The binder covers a patch of the Thalassospira diacylglyceryl transferase where a loop bearing histidine and tryptophan lies beside a helical surface of aromatic and polar residues. The binder is an 85-residue helical minibinder that faces this patch mainly with its first and fourth helices. Nothing here was measured: every structure and outcome is a computed prediction.

Target sequence: MQDNGEIDDDNPLLLVEDIAQTNQWNLERRSADEIVVEIPGHWCTYLAYFTWRDDAEALHIACCFDLVVPEAIRPRMYELLAKCNEQLWIGHFGLWQDENMPLFRHTLLFGGDAPPATEQFEELIEIAICECERFFPAFNFVLADDKTPDEALASSMLEPVGQA

Starting binder sequence: MTADEALFMAASIILAAMKNNGFEEYPSLLEAKEKAKETGDFEPLKEKAKEFLEKLKNMDDYYKEIYDELADMYKHVIKEEKEEQ

Computed backbone of the complex, before any changes:
């Protein structure tokens, strides 16, 4: 009764590594439970940090913009983050305190009964990059062109949120 | 938003794409954007942005995707070139 299939489930980050290799993305393993993947976008190249928490059976992604937020405009950035987040179904934008960089975060919970599926990780990555690409112009307008959050979102021509 | 303001904003995103993808045109477009802000004459900026967008439009599928996203987001800016004398 020895099926040789479950040893591979001990570290779900191997699925992220397979995805990165298939897409030929640069990857750095930071530890047994953390990897960083460079994912090219149209507007910038993202650094996506993947962390596996074995005690919570959870995968966390933090997808960082290649933008730096000066201290003086942090309040304006927080207002922008709040308004962008109103338009998301999953995940949220935040500010990485140590690096002063905007990022997209989300956590998948698995419950432990079955191994995570590669398709779930691919879908998460696709959503994260899509949202980062969709909102990048607004962040850039606030940082590079001194726009207010409302001006930046209007200039990005983003569609209204469908949920009221 | 005025047409000149919309062009200025579109140029800002074009510059991000140029820098990210290593285009040699980045410094000249950046200079044109800065001069447009200083002088109020946006025609040099418009010409350079149009040149670059036409370049993107005729490159491989990856760069054409960037063009398509810009055209969708800022079509009033891009389409104004059709009415120029």
């Amino acid at each position: 009764m020895q099926d040789n299939g479950e040893i591979d489930d001990d570290n779900p980050l191997l699925l992220v590594e397979d995805i990165a290799q298939t897409n030929q993305w640069n990857l750095e393993r930071r530890s047994a439970d953390e990897i960083v993947v460079e994912i090219p976008g149209h507007w910038c190249t993202y650094l996506a940090y993947f962390t596996w928490r074995d005690d919570a059976e959870a995968l966390h992604i933090a997808c960082c913009f290649d933008l730096v937020v000066p201290e003086a405009i942090r309040p304006r950035m927080y207002e922008l983050l709040a308004k962008c987040n109103e338009q998301l179904w999953i995940g949220h934008f935040g500010l990485w305190q140590d690096e002063n960089m905007p990022l997209f975060r989300h956590t998948l919970l698995f419950g432990g009964d079955a191994p995570p599926a590669t398709e779930q990780f691919e879908e998460l990555i696709e959503i994260a990059i899509c949202e980062c690409e969709r909102f990048f112009p607004a962040f850039n307008f606030v940082l590079a062109d001194d726009k207010t959050p409302d001006e930046a979102l209007a200039s990005s021509m983003l569609e209204p949120v469908g949920q009221a | 938003m005025t047409a000149d303001e919309a062009l200025f904003m579109a140029a800002s995103i074009i510059l991000a794409a140029m820098k990210n993808n290593g285009f040699e045109e980045y410094p000249s477009l950046l200079e044109a954007k800065e001069k447009a802000k200083e002088t109020g004459d946006f025609e040099p900026l418009k010409e350079k942005a149009k040149e670059f967008l036409e370049k993107l439009k005729n490159m491989d599928d990856y760069y054409k995707e960037i063009y398509d996203e810009l055209a969708d987001m800022y079509k009033h800016v891009i389409k104004e070139e059709k009415e120029e004398q």

Each variant is made from, and compared with, the working design, meaning the best sequence so far.

The first variant carries S12N and A16I, both in helix 1, and its predicted affinity is lower. In the starting binder, S12 hydrogen-bonds to target N140 and D145 and rests against F141, while binder A16 meets target F136. Both replacements are larger and may crowd this close approach, but the model cannot place the variant reliably, so its contacts are unknown.

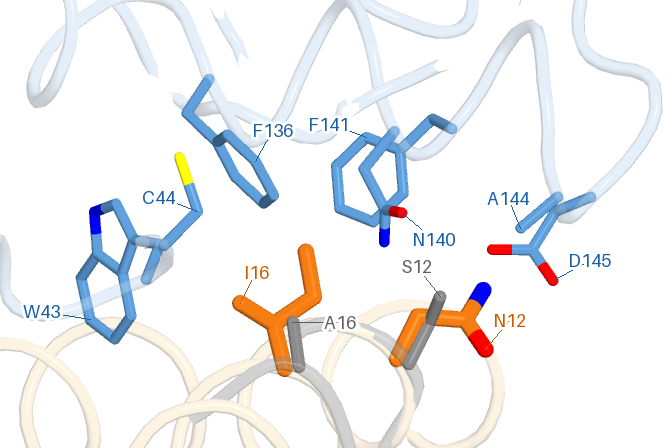
S12N and A16I overlaid on the working design's pose near target F136, N140 and D145, with old side chains gray, new ones orange and target residues blue. Each close-up shows one of several predicted models, with close polar atoms joined by dashes; some don't hold up in repeat predictions, and the text doesn't count them.

Combining N20D, K33I and L70K makes binding less likely, by the model. Binder N20, in helix 1, hydrogen-bonds to the backbone of target G41, H42 and T45 and to the T45 side chain. Binder K33, in helix 2, forms a salt bridge with target D145, and binder L70, in helix 4, lies against target W43. No dependable pose emerges. Losing an amide donor, removing a charge partner or putting lysine at a hydrophobic contact could each be responsible.

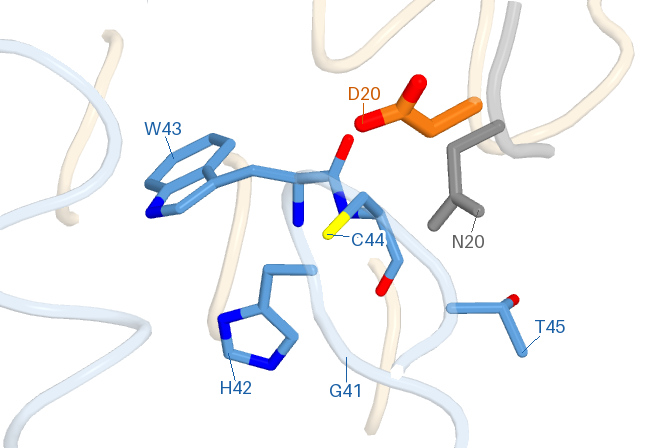
N20D overlaid on the working design's pose, beside target G41 through T45.

With S12L, A17F and N21F in helix 1, predicted affinity is lower. Leucine cannot make the side-chain hydrogen bonds of binder S12. The phenylalanines add bulk where binder A17 meets target W43 and binder N21 grazes target H42. The variant's placement is uncertain, so lost bonds and crowding are only possible explanations.

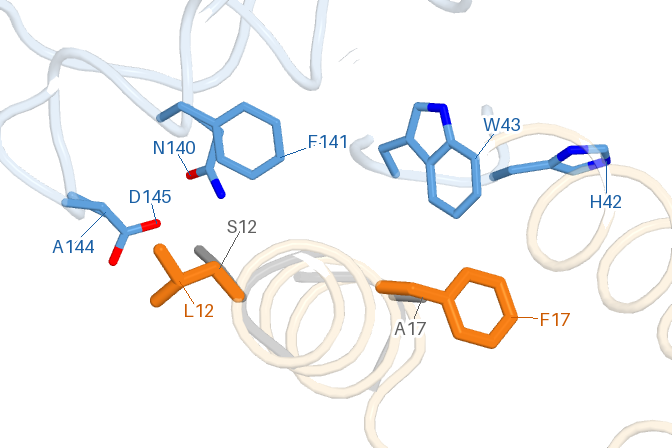
S12L and A17F overlaid on the working design's pose, near target H42, W43, N140 and D145.

A16Y alone is less likely to bind, according to the model. The alanine methyl group sits against target F136, and a tyrosine ring probably needs more room than this arrangement offers, although no reliable pose shows where it goes. The starting sequence remains the working design.

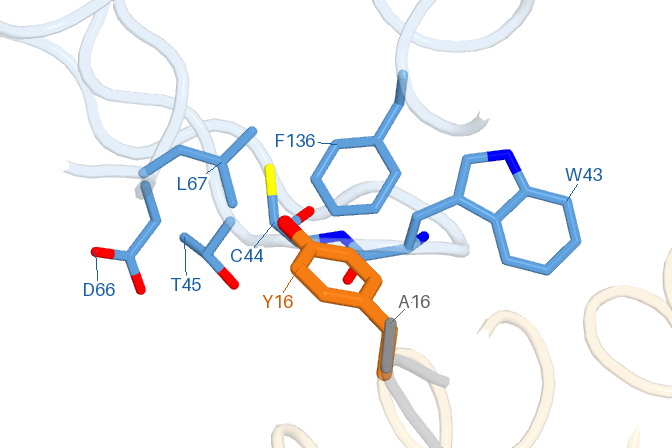
A16Y overlaid on the working design's pose, among target W43, L67 and F136.

The helix 4 pair D72A and K75E raises predicted affinity. Neither position has a persistent contact with the target before or after, so the contacts do not explain the gain. Alanine favors a helix more than aspartate does, which may help. Both mutations enter the working design.

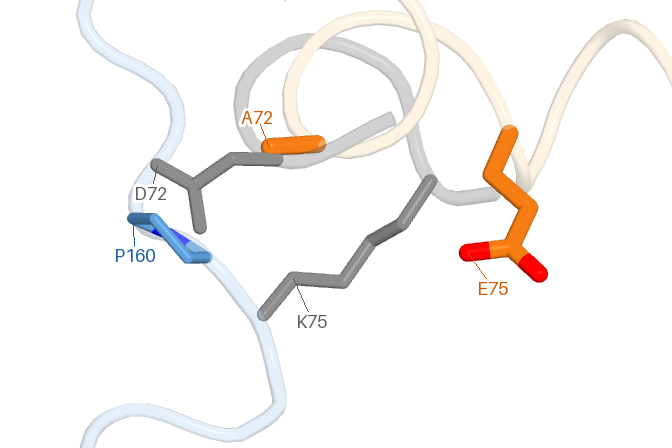
D72A and K75E, shown with target P160.

I13L, in helix 1, gives a design that the model finds more likely to bind. Isoleucine contacts target W43, P137, N140 and F141, whereas leucine contacts W43, F136 and P137. Moving the side-chain branch one carbon outward may suit this cluster of rings, and leucine is also the better helix former. The gain comes despite the loss of a hydrogen bond from binder N21 to the target H42 backbone. L13 is carried forward.

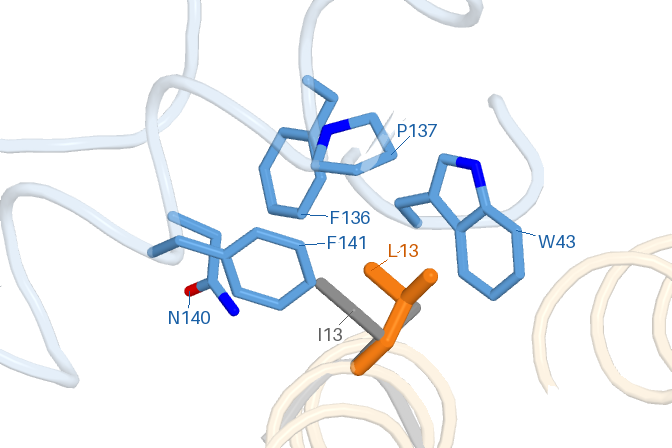
I13L among target W43, F136, P137, N140 and F141.

When M1W is paired with S12Q, predicted affinity is much lower. At the binder's N-terminus, the contact shifts from target S155 to A154. Binder Q12 lies against target F141, A144 and D145 but makes neither of serine's hydrogen bonds to N140 and D145. Glutamine is polar too, yet it may be too long to line up with these partners. Its effect cannot be separated from that of the tryptophan, and neither is kept.

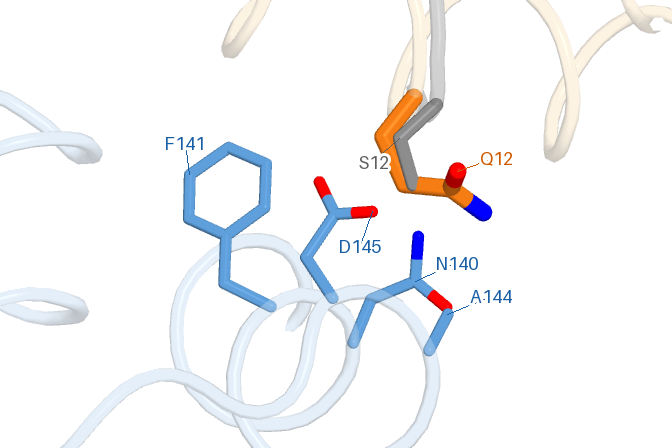
S12Q beside target N140, F141, A144 and D145.

The variant with S12N and N20W is far less likely to bind, by the model. It alters both polar attachments of helix 1, one to target N140 and D145 and the other to the stretch from target G41 to T45. Tryptophan cannot reproduce the compact donor and acceptor pairing of asparagine, which is a plausible cost, though the model settles on no trustworthy complex.

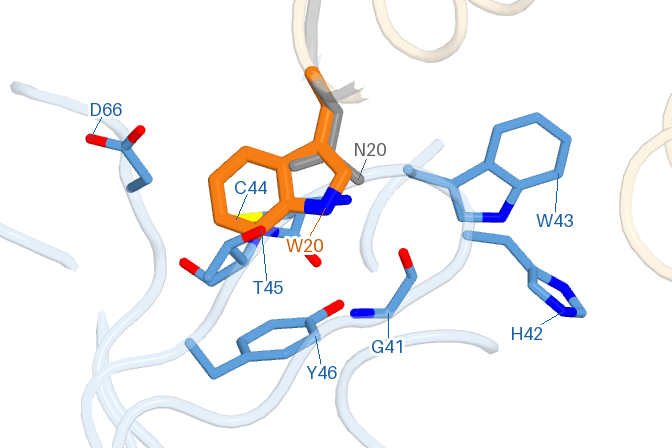
N20W overlaid on the working design's pose, near target G41 through Y46.

A17G together with E69S lowers predicted affinity sharply. In the working design, A17 touches target W43, while binder E69 lies against target H42 and W43 and hydrogen-bonds to H42. The smaller replacements only brush these rings, and binder E65 also loses its hydrogen bond to target H42. The loop seems to be left poorly covered, and glycine may loosen helix 1 as well.

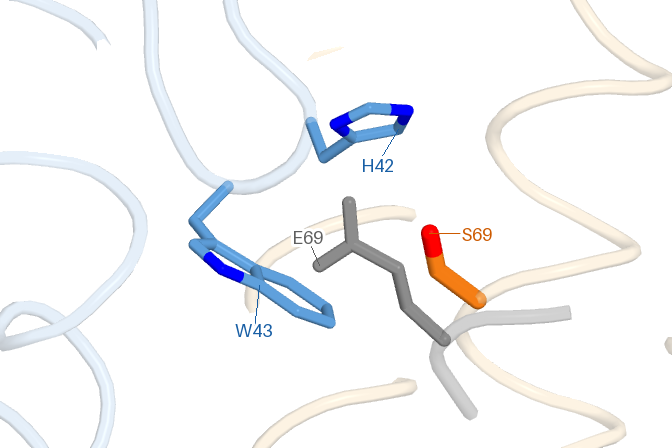
E69S beside target H42 and W43.

With E69L as the only mutation, modelled affinity is lower. Leucine keeps contact with target H42 and W43 but cannot hydrogen-bond to the histidine. This suggests that, in this setting, nonpolar contact with the same rings does not repay the loss of glutamate's polar interaction. The working design is unchanged.

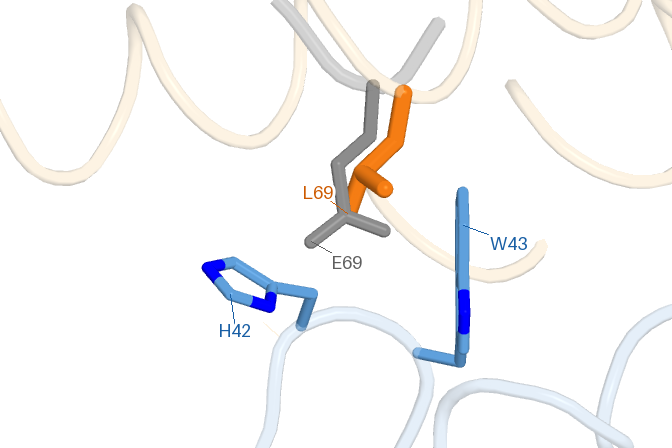
E69L beside target H42 and W43.

A variant bearing F8L, E69R and K79Y is more likely to bind, in the model's estimate. Binder R69 gives up target H42, keeps W43, adds P137 and hydrogen-bonds to the backbone of target E133 and R134. Arginine's length and its donor groups are well suited to reaching backbone carbonyls. Binder N21 also regains its bond to the target H42 backbone. Binder position 8 only skims target D145 with either residue, and position 79 makes no lasting contact. Arginine is thus the most visible candidate, though it is not tested alone, and all three mutations are kept.

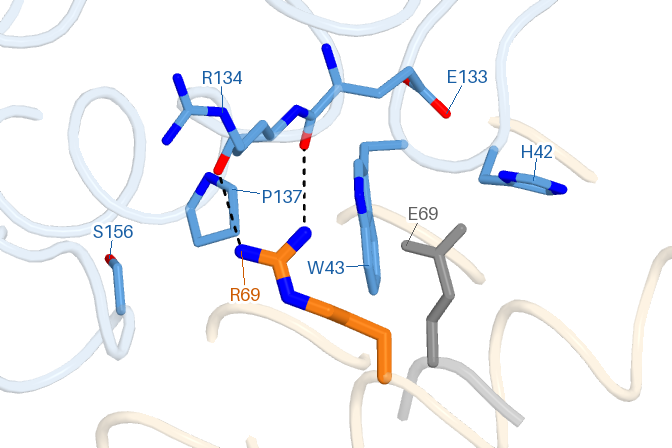
E69R with target H42, W43, E133, R134 and P137.

Y62H, in helix 4, leaves predicted affinity about the same. Histidine preserves the contact with target H42 but lacks tyrosine's hydrogen bond to the target G41 backbone, so that bond appears to contribute little. The working design retains Y62.

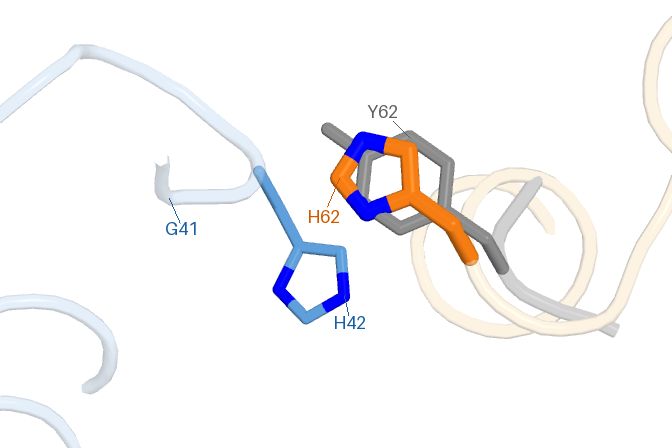
Y62H next to target G41 and H42.

Introducing A17L and I66P gives higher predicted affinity. Binder L17 reaches both H42 and W43 of the target, where alanine met only W43, and binder P66 touches the same rings as isoleucine did. The backbone of binder Y62 gains a hydrogen bond to target H42, while binder E65 loses its own. Proline often disrupts helices, but it may be tolerated this early in helix 4, and leucine may fill the space beside the loop more fully. The two are carried forward, with their separate shares unknown.

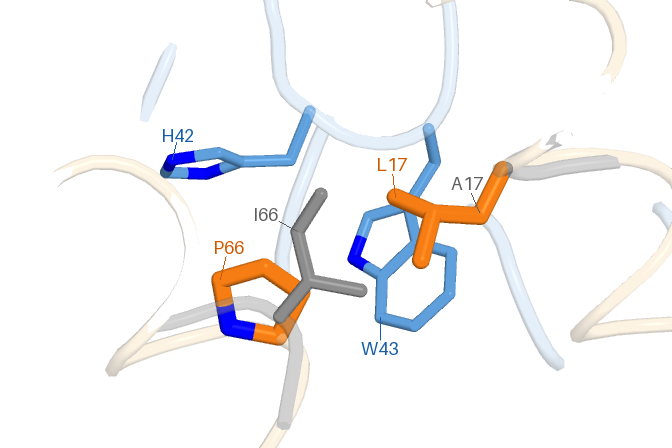
A17L and I66P against target H42 and W43.

R69L with E80L, both in helix 4, makes binding more likely, by the model. In the working design, R69 contacts target W43, R134 and P137 and bonds to the backbone of E133, R134 and S156. Leucine gives up those bonds and rests on target P137 and S156, while binder position 80 has no stable contact either way. Binder A72 now meets target L158, E159 and P160. Meanwhile, binder K33 loses its salt bridge to target D145, and binder E65 and M73 lose contact with target H42 and S156, respectively.

Leucine at position 69 lowered predicted affinity earlier, but there it replaced glutamate and faced target H42 and W43. Here helix 4 may sit differently, favoring the target's C-terminal loop, and E80L may also contribute. Both mutations join the working design.

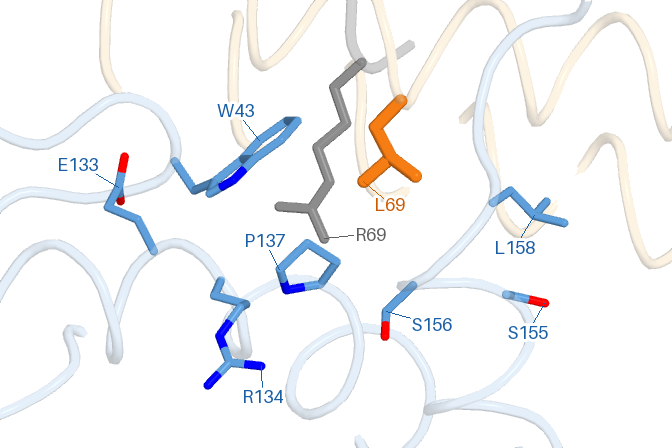
R69L among target W43, R134, P137, S156 and L158.

For L13S combined with A16Y, predicted affinity is much lower. Binder L13 contacts target W43, F136, P137 and F141, whereas serine scarcely reaches W43 and F141. Binder Y16 does find partners, touching target L67, F136 and N140 and hydrogen-bonding to N140, and binder M9 gains target S155. However, binder N20 loses a hydrogen bond to target T45, and binder A72 loses target E159 and P160. The new contacts apparently cannot offset a vacated hydrophobic site and a bulky ring that may displace its neighbors. Neither mutation is kept.

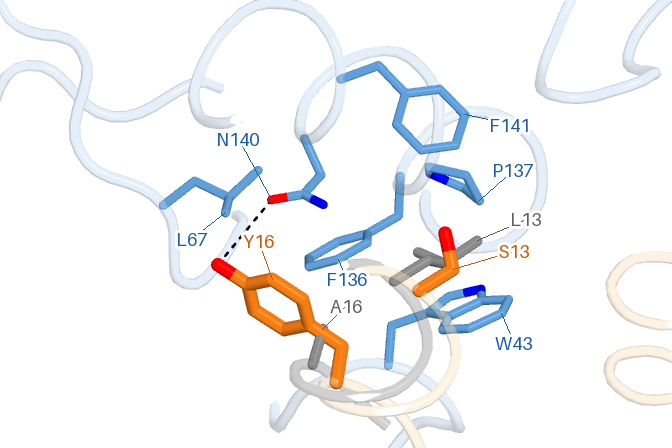
L13S and A16Y among target W43, L67, F136, P137, N140 and F141.

The best design of the series carries F8L, I13L, A17L, I66P, E69L, D72A, K75E, K79Y and E80L. Its predicted affinity is much higher than that of the start, and its interface is modelled with confidence.

Final binder sequence: MTADEALLMAASLILALMKNNGFEEYPSLLEAKEKAKETGDFEPLKEKAKEFLEKLKNMDDYYKEPYDLLAAMYEHVIYLEKEEQ

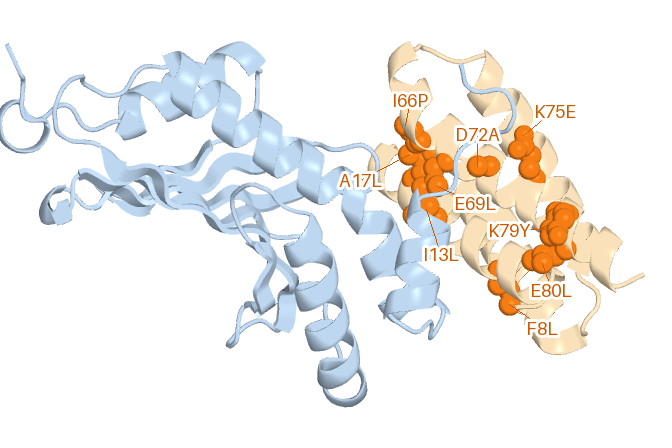
The whole final complex, with the target pale blue, the binder pale orange and side chains that differ from the start as orange spheres.

For this target, the predictions favor a hydrophobic center flanked by short polar side chains. Binder L13 sits among target W43, F136, P137 and F141, while binder L17, Y62, P66 and L70 together cover target H42 and W43. On one side, binder S12 hydrogen-bonds to target N140 and D145, with M9 packing nearby. On the other, binder N20 and N21 bond to the backbone of the target loop. Between them, a small alanine at binder position 16 fits against target F136. Helix 4 extends the interface through A72, M73, E75 and H76 onto target L158 through V161, and the preferred residue at binder position 69 appears to depend on its surroundings.

The predictions disfavor tyrosine at binder position 16. With less certainty, because these mutations were only tried in combination, they also argue against enlarging S12, replacing N20, shrinking positions 13 or 17, and placing an aromatic ring at 17 or a lysine at 70.